# Side-chain swaps in a minibinder against a repair endonuclease

The target was the very short patch repair endonuclease of *Rubripirellula obstinata*.

Target sequence: MASVTAKDTKPELVVRKLVHRLGYRYRLHVADLPGKPDLVFKRLRLVIFVNGCFWHQHRGCRKSKLPTMNRSFWTEKLFRNKQRDKQNKRRLTSLGWTYLVIWECETRRIDRLTEKLSRFLTEQEQHAEETNRH

Starting minibinder: MTRREEGFEFLAAAMRHGNSGADWELIYELARFLTAEDLAELERRARRMRLPRDFRRRLLRVLRRARREARARQ

Backbone model:
Amino acid sequence: MASVTAKDTKPELVVRKLVHRLGYRYRLHVADLPGKPDLVFKRLRLVIFVNGCFWHQHRGCRKSKLPTMNRSFWTEKLFRNKQRDKQNKRRLTSLGWTYLVIWECETRRIDRLTEKLSRFLTEQEQHAEETNRH
Amino acid sequence: MTRREEGFEFLAAAMRHGNSGADWELIYELARFLTAEDLAELERRARRMRLPRDFRRRLLRVLRRARREARARQ
């Protein structure tokens, strides 16, 4: 766990509250899935990752901007994290799961995030109904 | 820039932008390349900055450990 605080406005908590408000049930602890997703929707075969912008290097985000560096093994470490994220997503897809990434910076605009989550979850329910016809 | 200087700037950036979902193993790895003087400076910054309480506490613990280790090597 990255935090031990009793009071927390963590990005994953924001996402969990919004998803719950939208009426969707999820699981938090599913040990078998690649990347240990933050939210798992078994009925929809869907997962959500809530990524920190700095540590997962959100492209174009001010929170992910690094100082100018001539050479650094720490930027290489961050590249390896990106490769691992990519591999985990590929593995999830091969297992029949769909994923959504929510970035830390997105959790600061609640109205926009709610709309994004609602649209995505509605689309996944429609997809699940279409797949069941086969 | 030297590896030490790059590590210092990375940790300074992490304090400003990466206090959510921090990679504590990497933070410790970076801190181990710093001098005791660099680590003391980062400790001073961590006390001055507006940081989440549990992030500050854990960061200070990591920095102090690294500082003790750096002094033992000198």

All structures and effects on binding described here were computed, not measured.

## The face toward the target's Trp55 and Trp74

The first trial was Met1Gln+Arg3Lys+Ala22Gly. The binder's Met1 grazed target Thr68 and Asn70, its first-helix Arg3 lay against target Phe73 and Trp74, and its loop residue Ala22 rested on target Trp55. Predicted binding was sharply reduced, and no reliable complex emerged. Glycine may have loosened the loop, though the three effects could not be separated.

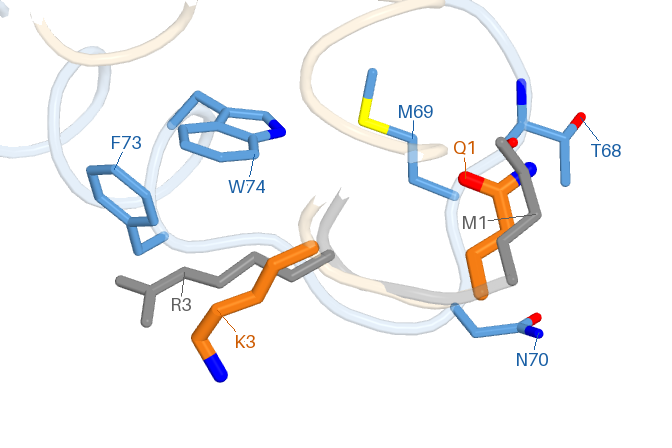
Arg3Lys and Met1Gln overlaid on the earlier pose, with old side chains gray, new ones orange, and target Thr68, Met69, Asn70, Phe73 and Trp74 blue. Throughout, dashed lines are the polar contacts of just the one model drawn; only those that persist from model to model count as bonds in the text.

Leu30Ala shortened a second-helix side chain that touched target Trp74. Predicted binding improved greatly, and the variant became the incumbent. Ala30 still reached that tryptophan, now joined by the binder's Leu26 and Glu29. The smaller residue probably let the helix settle closer to the ring.

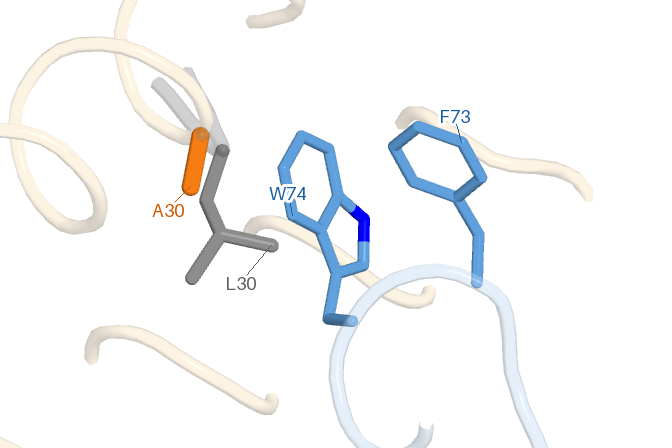
Leu30Ala beside target Phe73 and Trp74.

Next came Phe10Val+Ile27Phe+Glu29Asp. The binder's Phe10 sat among target Phe54, Trp55, Trp74 and Leu78, while its Ile27 touched target Trp55. Its Glu29 met target Trp74 and formed a salt bridge with target Lys77. The combination was predicted to be strongly deleterious and gave no dependable placement. Valine and aspartate both suit helices poorly, and a ring at position 27 may have crowded the interface.

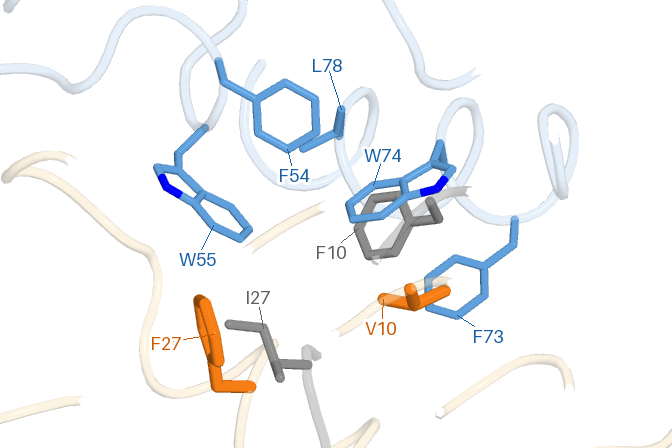
Phe10Val and Ile27Phe among target Phe54, Trp55, Trp74 and Leu78.

Phe10Leu+His17Asn changed the same first-helix phenylalanine in its hydrophobic cluster, plus a histidine touching target Phe54 and Lys63. Predicted binding improved, and both swaps joined the incumbent. Leu10 kept target Phe54 and Trp74, and Asn17 kept target Lys63. The binder's Leu26 gained target Trp55, while its Arg3 stopped leaning on target Trp74. These contacts did not readily explain the gain, and neither swap was tested alone.

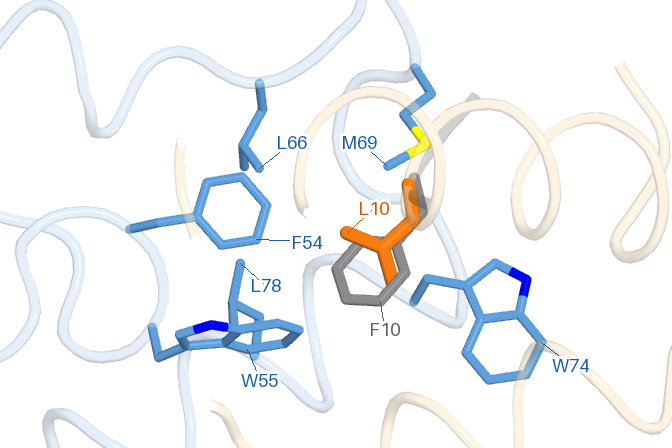
Phe10Leu among target Phe54, Trp55, Leu66, Met69, Trp74 and Leu78.

## The third helix and the binder's loop

Leu39Val altered a third-helix residue with no lasting hold on the target. The swap was predicted to be neutral and was not kept. Val39 likewise made no consistent contact, which probably explained the result, although a hydrogen bond appeared between binder Ser20 and target Glu104.

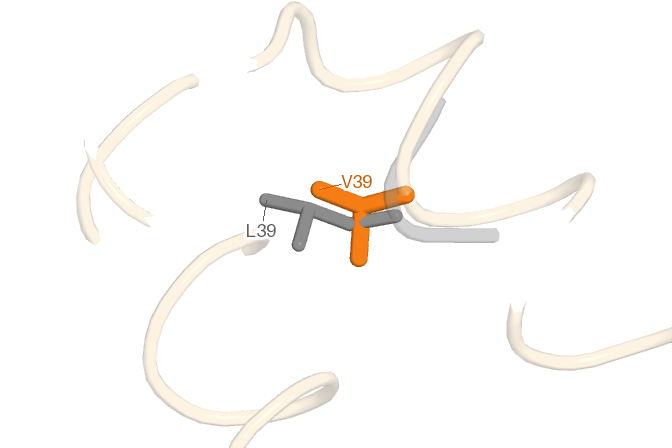
Leu39Val, with no target residue near enough to show.

Ala22Trp put a large ring where a methyl group had rested on target Trp55. Predicted binding was greatly reduced, and the binder could not be placed with confidence. The loop probably lacked room for such bulk.

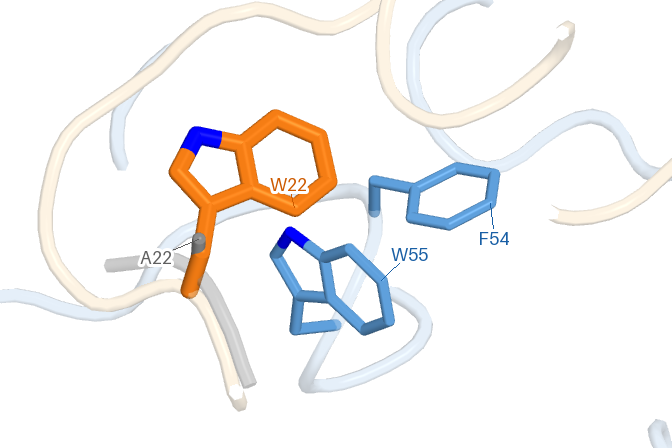
Ala22Trp overlaid on the earlier pose, near target Phe54 and Trp55.

Ala22Ile+Asp23Tyr replaced two loop residues lying against target Trp55, of which the aspartate also hydrogen-bonded to target Asn81. This pair was predicted to be highly deleterious. No credible complex formed, perhaps because the larger side chains crowded the tryptophan or broke the hydrogen bond.

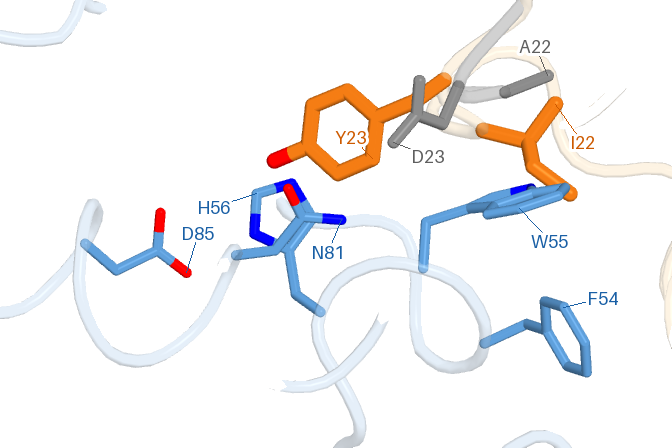
Ala22Ile and Asp23Tyr overlaid on the earlier pose, near target Trp55, His56 and Asn81.

## The first helix and its neighbours

In Leu10Glu+Ala13Glu+Ala30Leu, the binder's Leu10 and Ala13 had touched target Phe54, and its Leu10 and Ala30 had touched target Trp74. Predicted binding was severely reduced, with no convincing bound arrangement. Burying carboxylates against aromatic rings was probably costly, and the third swap reversed an earlier gain.

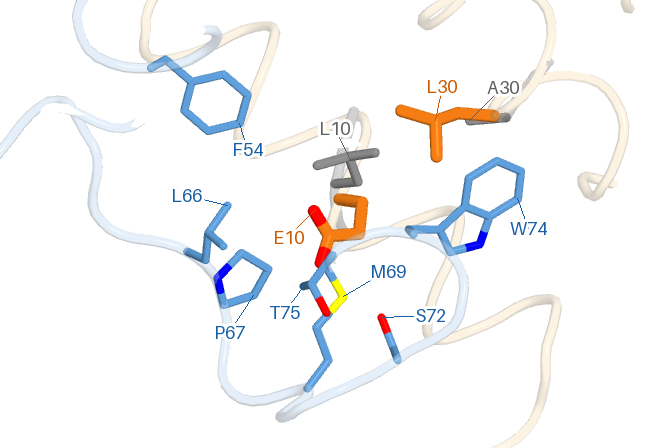
Leu10Glu and Ala30Leu overlaid on the earlier pose, near target Phe54, Met69 and Trp74.

Glu6Met+Phe33Met replaced a first-helix glutamate beside target Met69 and Ser72, and a second-helix ring against target Trp74. The result was a large reduction in predicted binding. Neither methionine held a stable contact, and the binder shifted. Its Arg3 lost target Phe73 and a backbone hydrogen bond to target Trp74, its Ala14 lost target Phe54, and its Arg50 approached the similarly charged target Lys7. Flexible methionines may have braced this edge poorly.

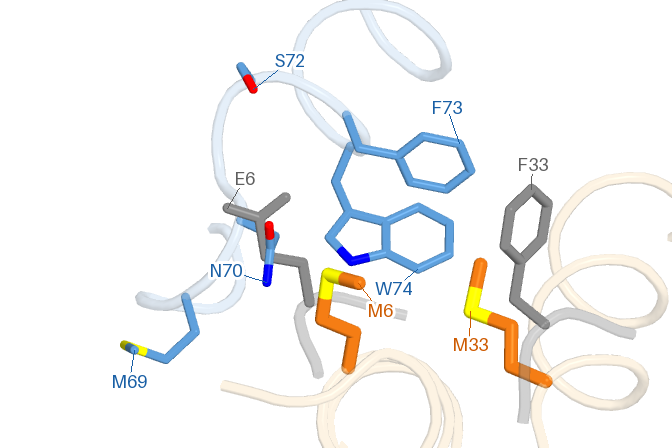
Glu6Met and Phe33Met near target Met69, Ser72, Phe73 and Trp74.

Ala14Val+Gly18Leu enlarged an alanine nestled against target Phe54 and Trp55, and a loop glycine that made a backbone hydrogen bond with that tryptophan. Together they were predicted to be strongly deleterious, leaving the binder's position uncertain. Either side chain could have obstructed this close approach, and the loop may have needed glycine's backbone freedom.

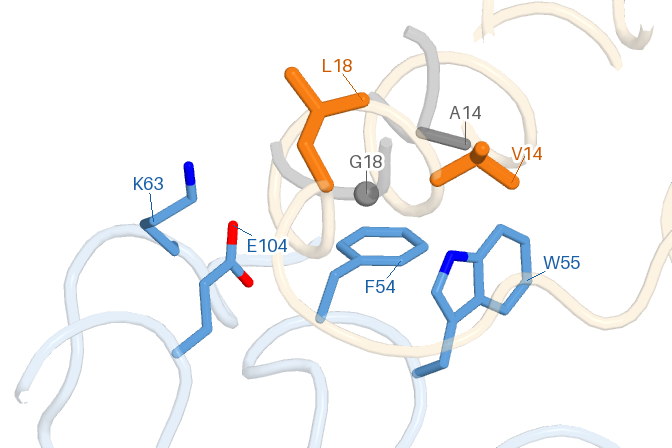
Ala14Val and Gly18Leu overlaid on the earlier pose, near target Phe54, Trp55, Lys63 and Glu104.

The next trial was Asn17Ala+Asp23Asn+Phe33Tyr. Binder Asn17 had touched target Lys63, binder Asp23 target Trp55 and Asn81, and binder Phe33 target Trp74. Predicted binding was much reduced, and there was no trustworthy structure to explain why. Both trials replacing Asp23 fared badly, hinting that its carboxylate mattered, but neither isolated it.

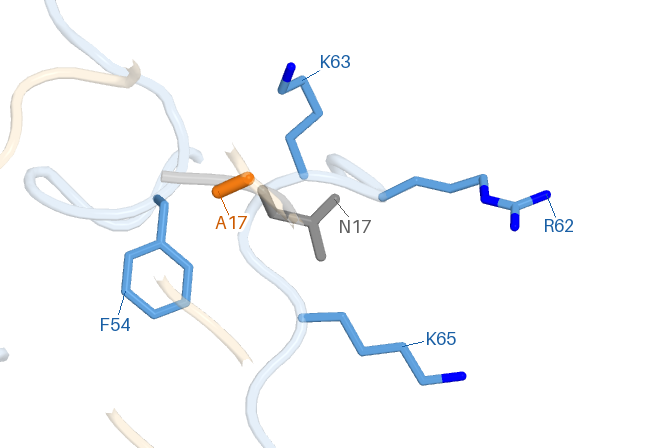
Asn17Ala overlaid on the earlier pose, near target Phe54, Arg62, Lys63 and Lys65.

Gly7Ala added a methyl group where the first helix only brushed target Trp74. Predicted binding was essentially unchanged, so the incumbent stayed. Ala7 made fuller contact with the ring, apparently too small an addition to matter.

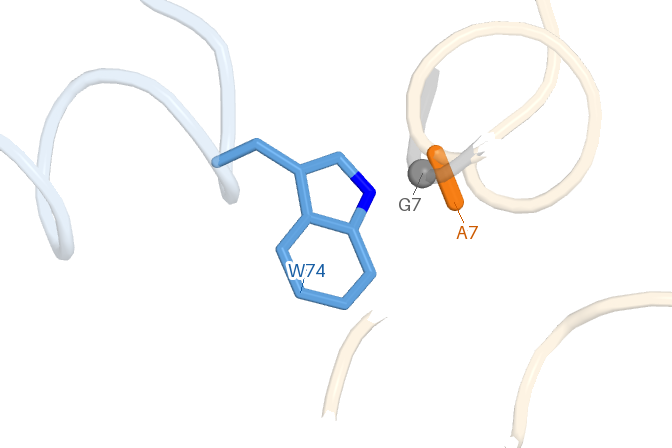
Gly7Ala beside target Trp74.

Arg3Val replaced the residue that leaned on target Phe73 and made a backbone hydrogen bond to target Trp74. It was predicted to be neutral and was not carried forward. Val3 touched both rings and preserved the bond, suggesting that arginine's charge was dispensable.

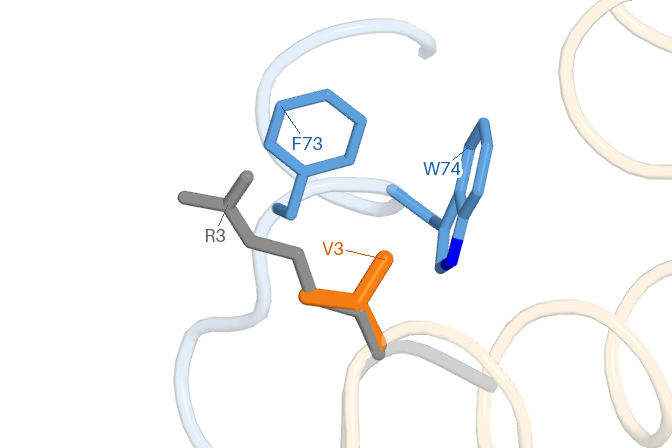
Arg3Val beside target Phe73 and Trp74.

Gly7Ile+Gly18Trp+Glu29Trp changed the glycine near target Trp74, the glycine bonded to target Trp55, and the glutamate paired with target Lys77. Predicted binding was steeply reduced, and no binding mode was clear. Crowding at either glycine site or loss of the salt bridge could have been responsible.

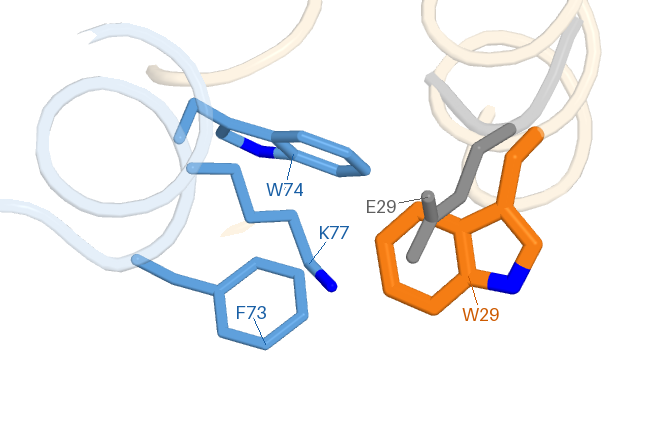
Glu29Trp overlaid on the earlier pose, near target Phe73, Trp74 and Lys77.

## The binder's loop and its flanking helices

Glu6Gln+Ser20Tyr+Phe33His spanned the interface. Binder Glu6 had touched target Met69 and Ser72, the loop's Ser20 target Pro11 and Glu104, and binder Phe33 target Trp74. The set was predicted to be beneficial and became the incumbent. Tyr20 kept the serine's partners and added target Val50, Asn51 and Gly52. Gln6 retained target Ser72, and His33 retained target Trp74. The binder's Arg3 again leaned on that tryptophan, while its Leu26 lost target Trp55. The tyrosine's broader footprint was a plausible contributor, but no swap could be credited alone.

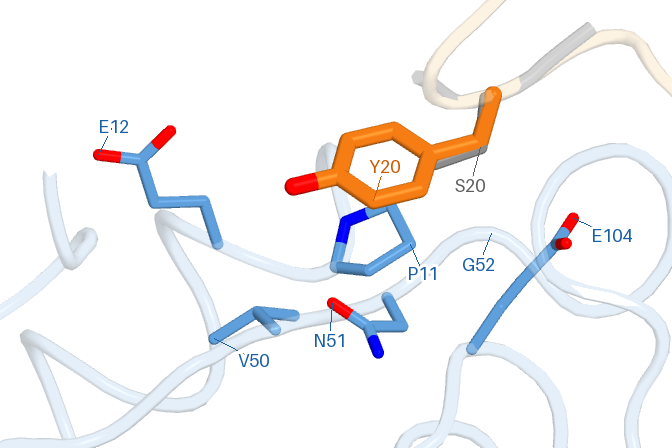
Ser20Tyr among target Pro11, Glu12, Val50, Asn51, Gly52 and Glu104.

Leu26Pro replaced a second-helix leucine lying against target Trp74, Lys77 and Leu78. Predicted binding was drastically reduced, with no reliable complex. Proline lacks the backbone amide hydrogen that helices use, so it probably distorted the helix while also removing a hydrophobic contact.

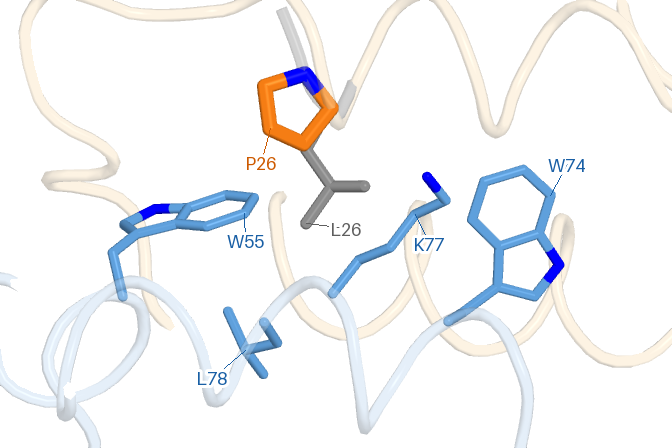
Leu26Pro overlaid on the earlier pose, near target Trp55, Trp74, Lys77 and Leu78.

## The whole interface

The best design carried Glu6Gln+Phe10Leu+His17Asn+Ser20Tyr+Leu30Ala+Phe33His. Its predicted binding was greatly improved over the start, and its interface was modelled with confidence.

Final sequence: MTRREQGFELLAAAMRNGNYGADWELIYEAARHLTAEDLAELERRARRMRLPRDFRRRLLRVLRRARREARARQ

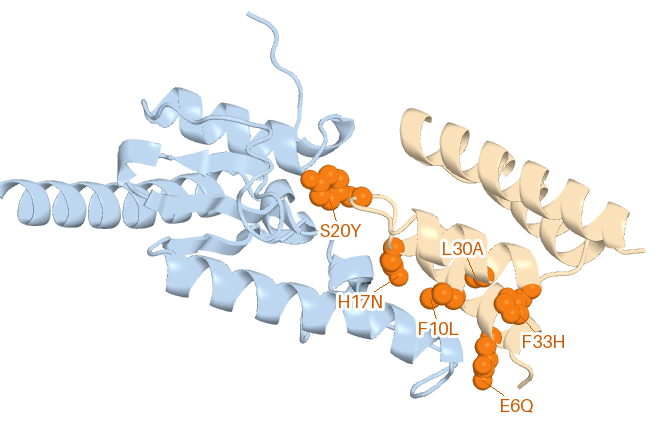
The final complex, with the target pale blue, the binder pale orange and the side chains that differ from the start as orange spheres.

The predictions favored a close, mostly hydrophobic fit around the target's Phe54, Trp55 and Trp74. On the binder, that meant aliphatic side chains at Leu10, Leu26 and Ile27, with small residues at Ala13, Ala14, Gly18, Ala22 and Ala30. Alanine at position 30 was the only gain traced to a single swap.

Around this core, the favored design paired its Asp23 with target Asn81 and its Glu29 with target Lys77. It also had neutral amides at positions 6 and 17 and rings at 20 and 33, although these choices were only tested in combinations. Binder positions 3, 7 and 39 tolerated valine, alanine and valine, respectively, without benefit.

The predictions most clearly disfavored tryptophan at binder position 22, proline at 26 and leucine at 30. With less certainty, they also argued against enlarging Ala14 or Gly18, replacing Asp23 or Glu29, and placing negative charges against the target's Phe54.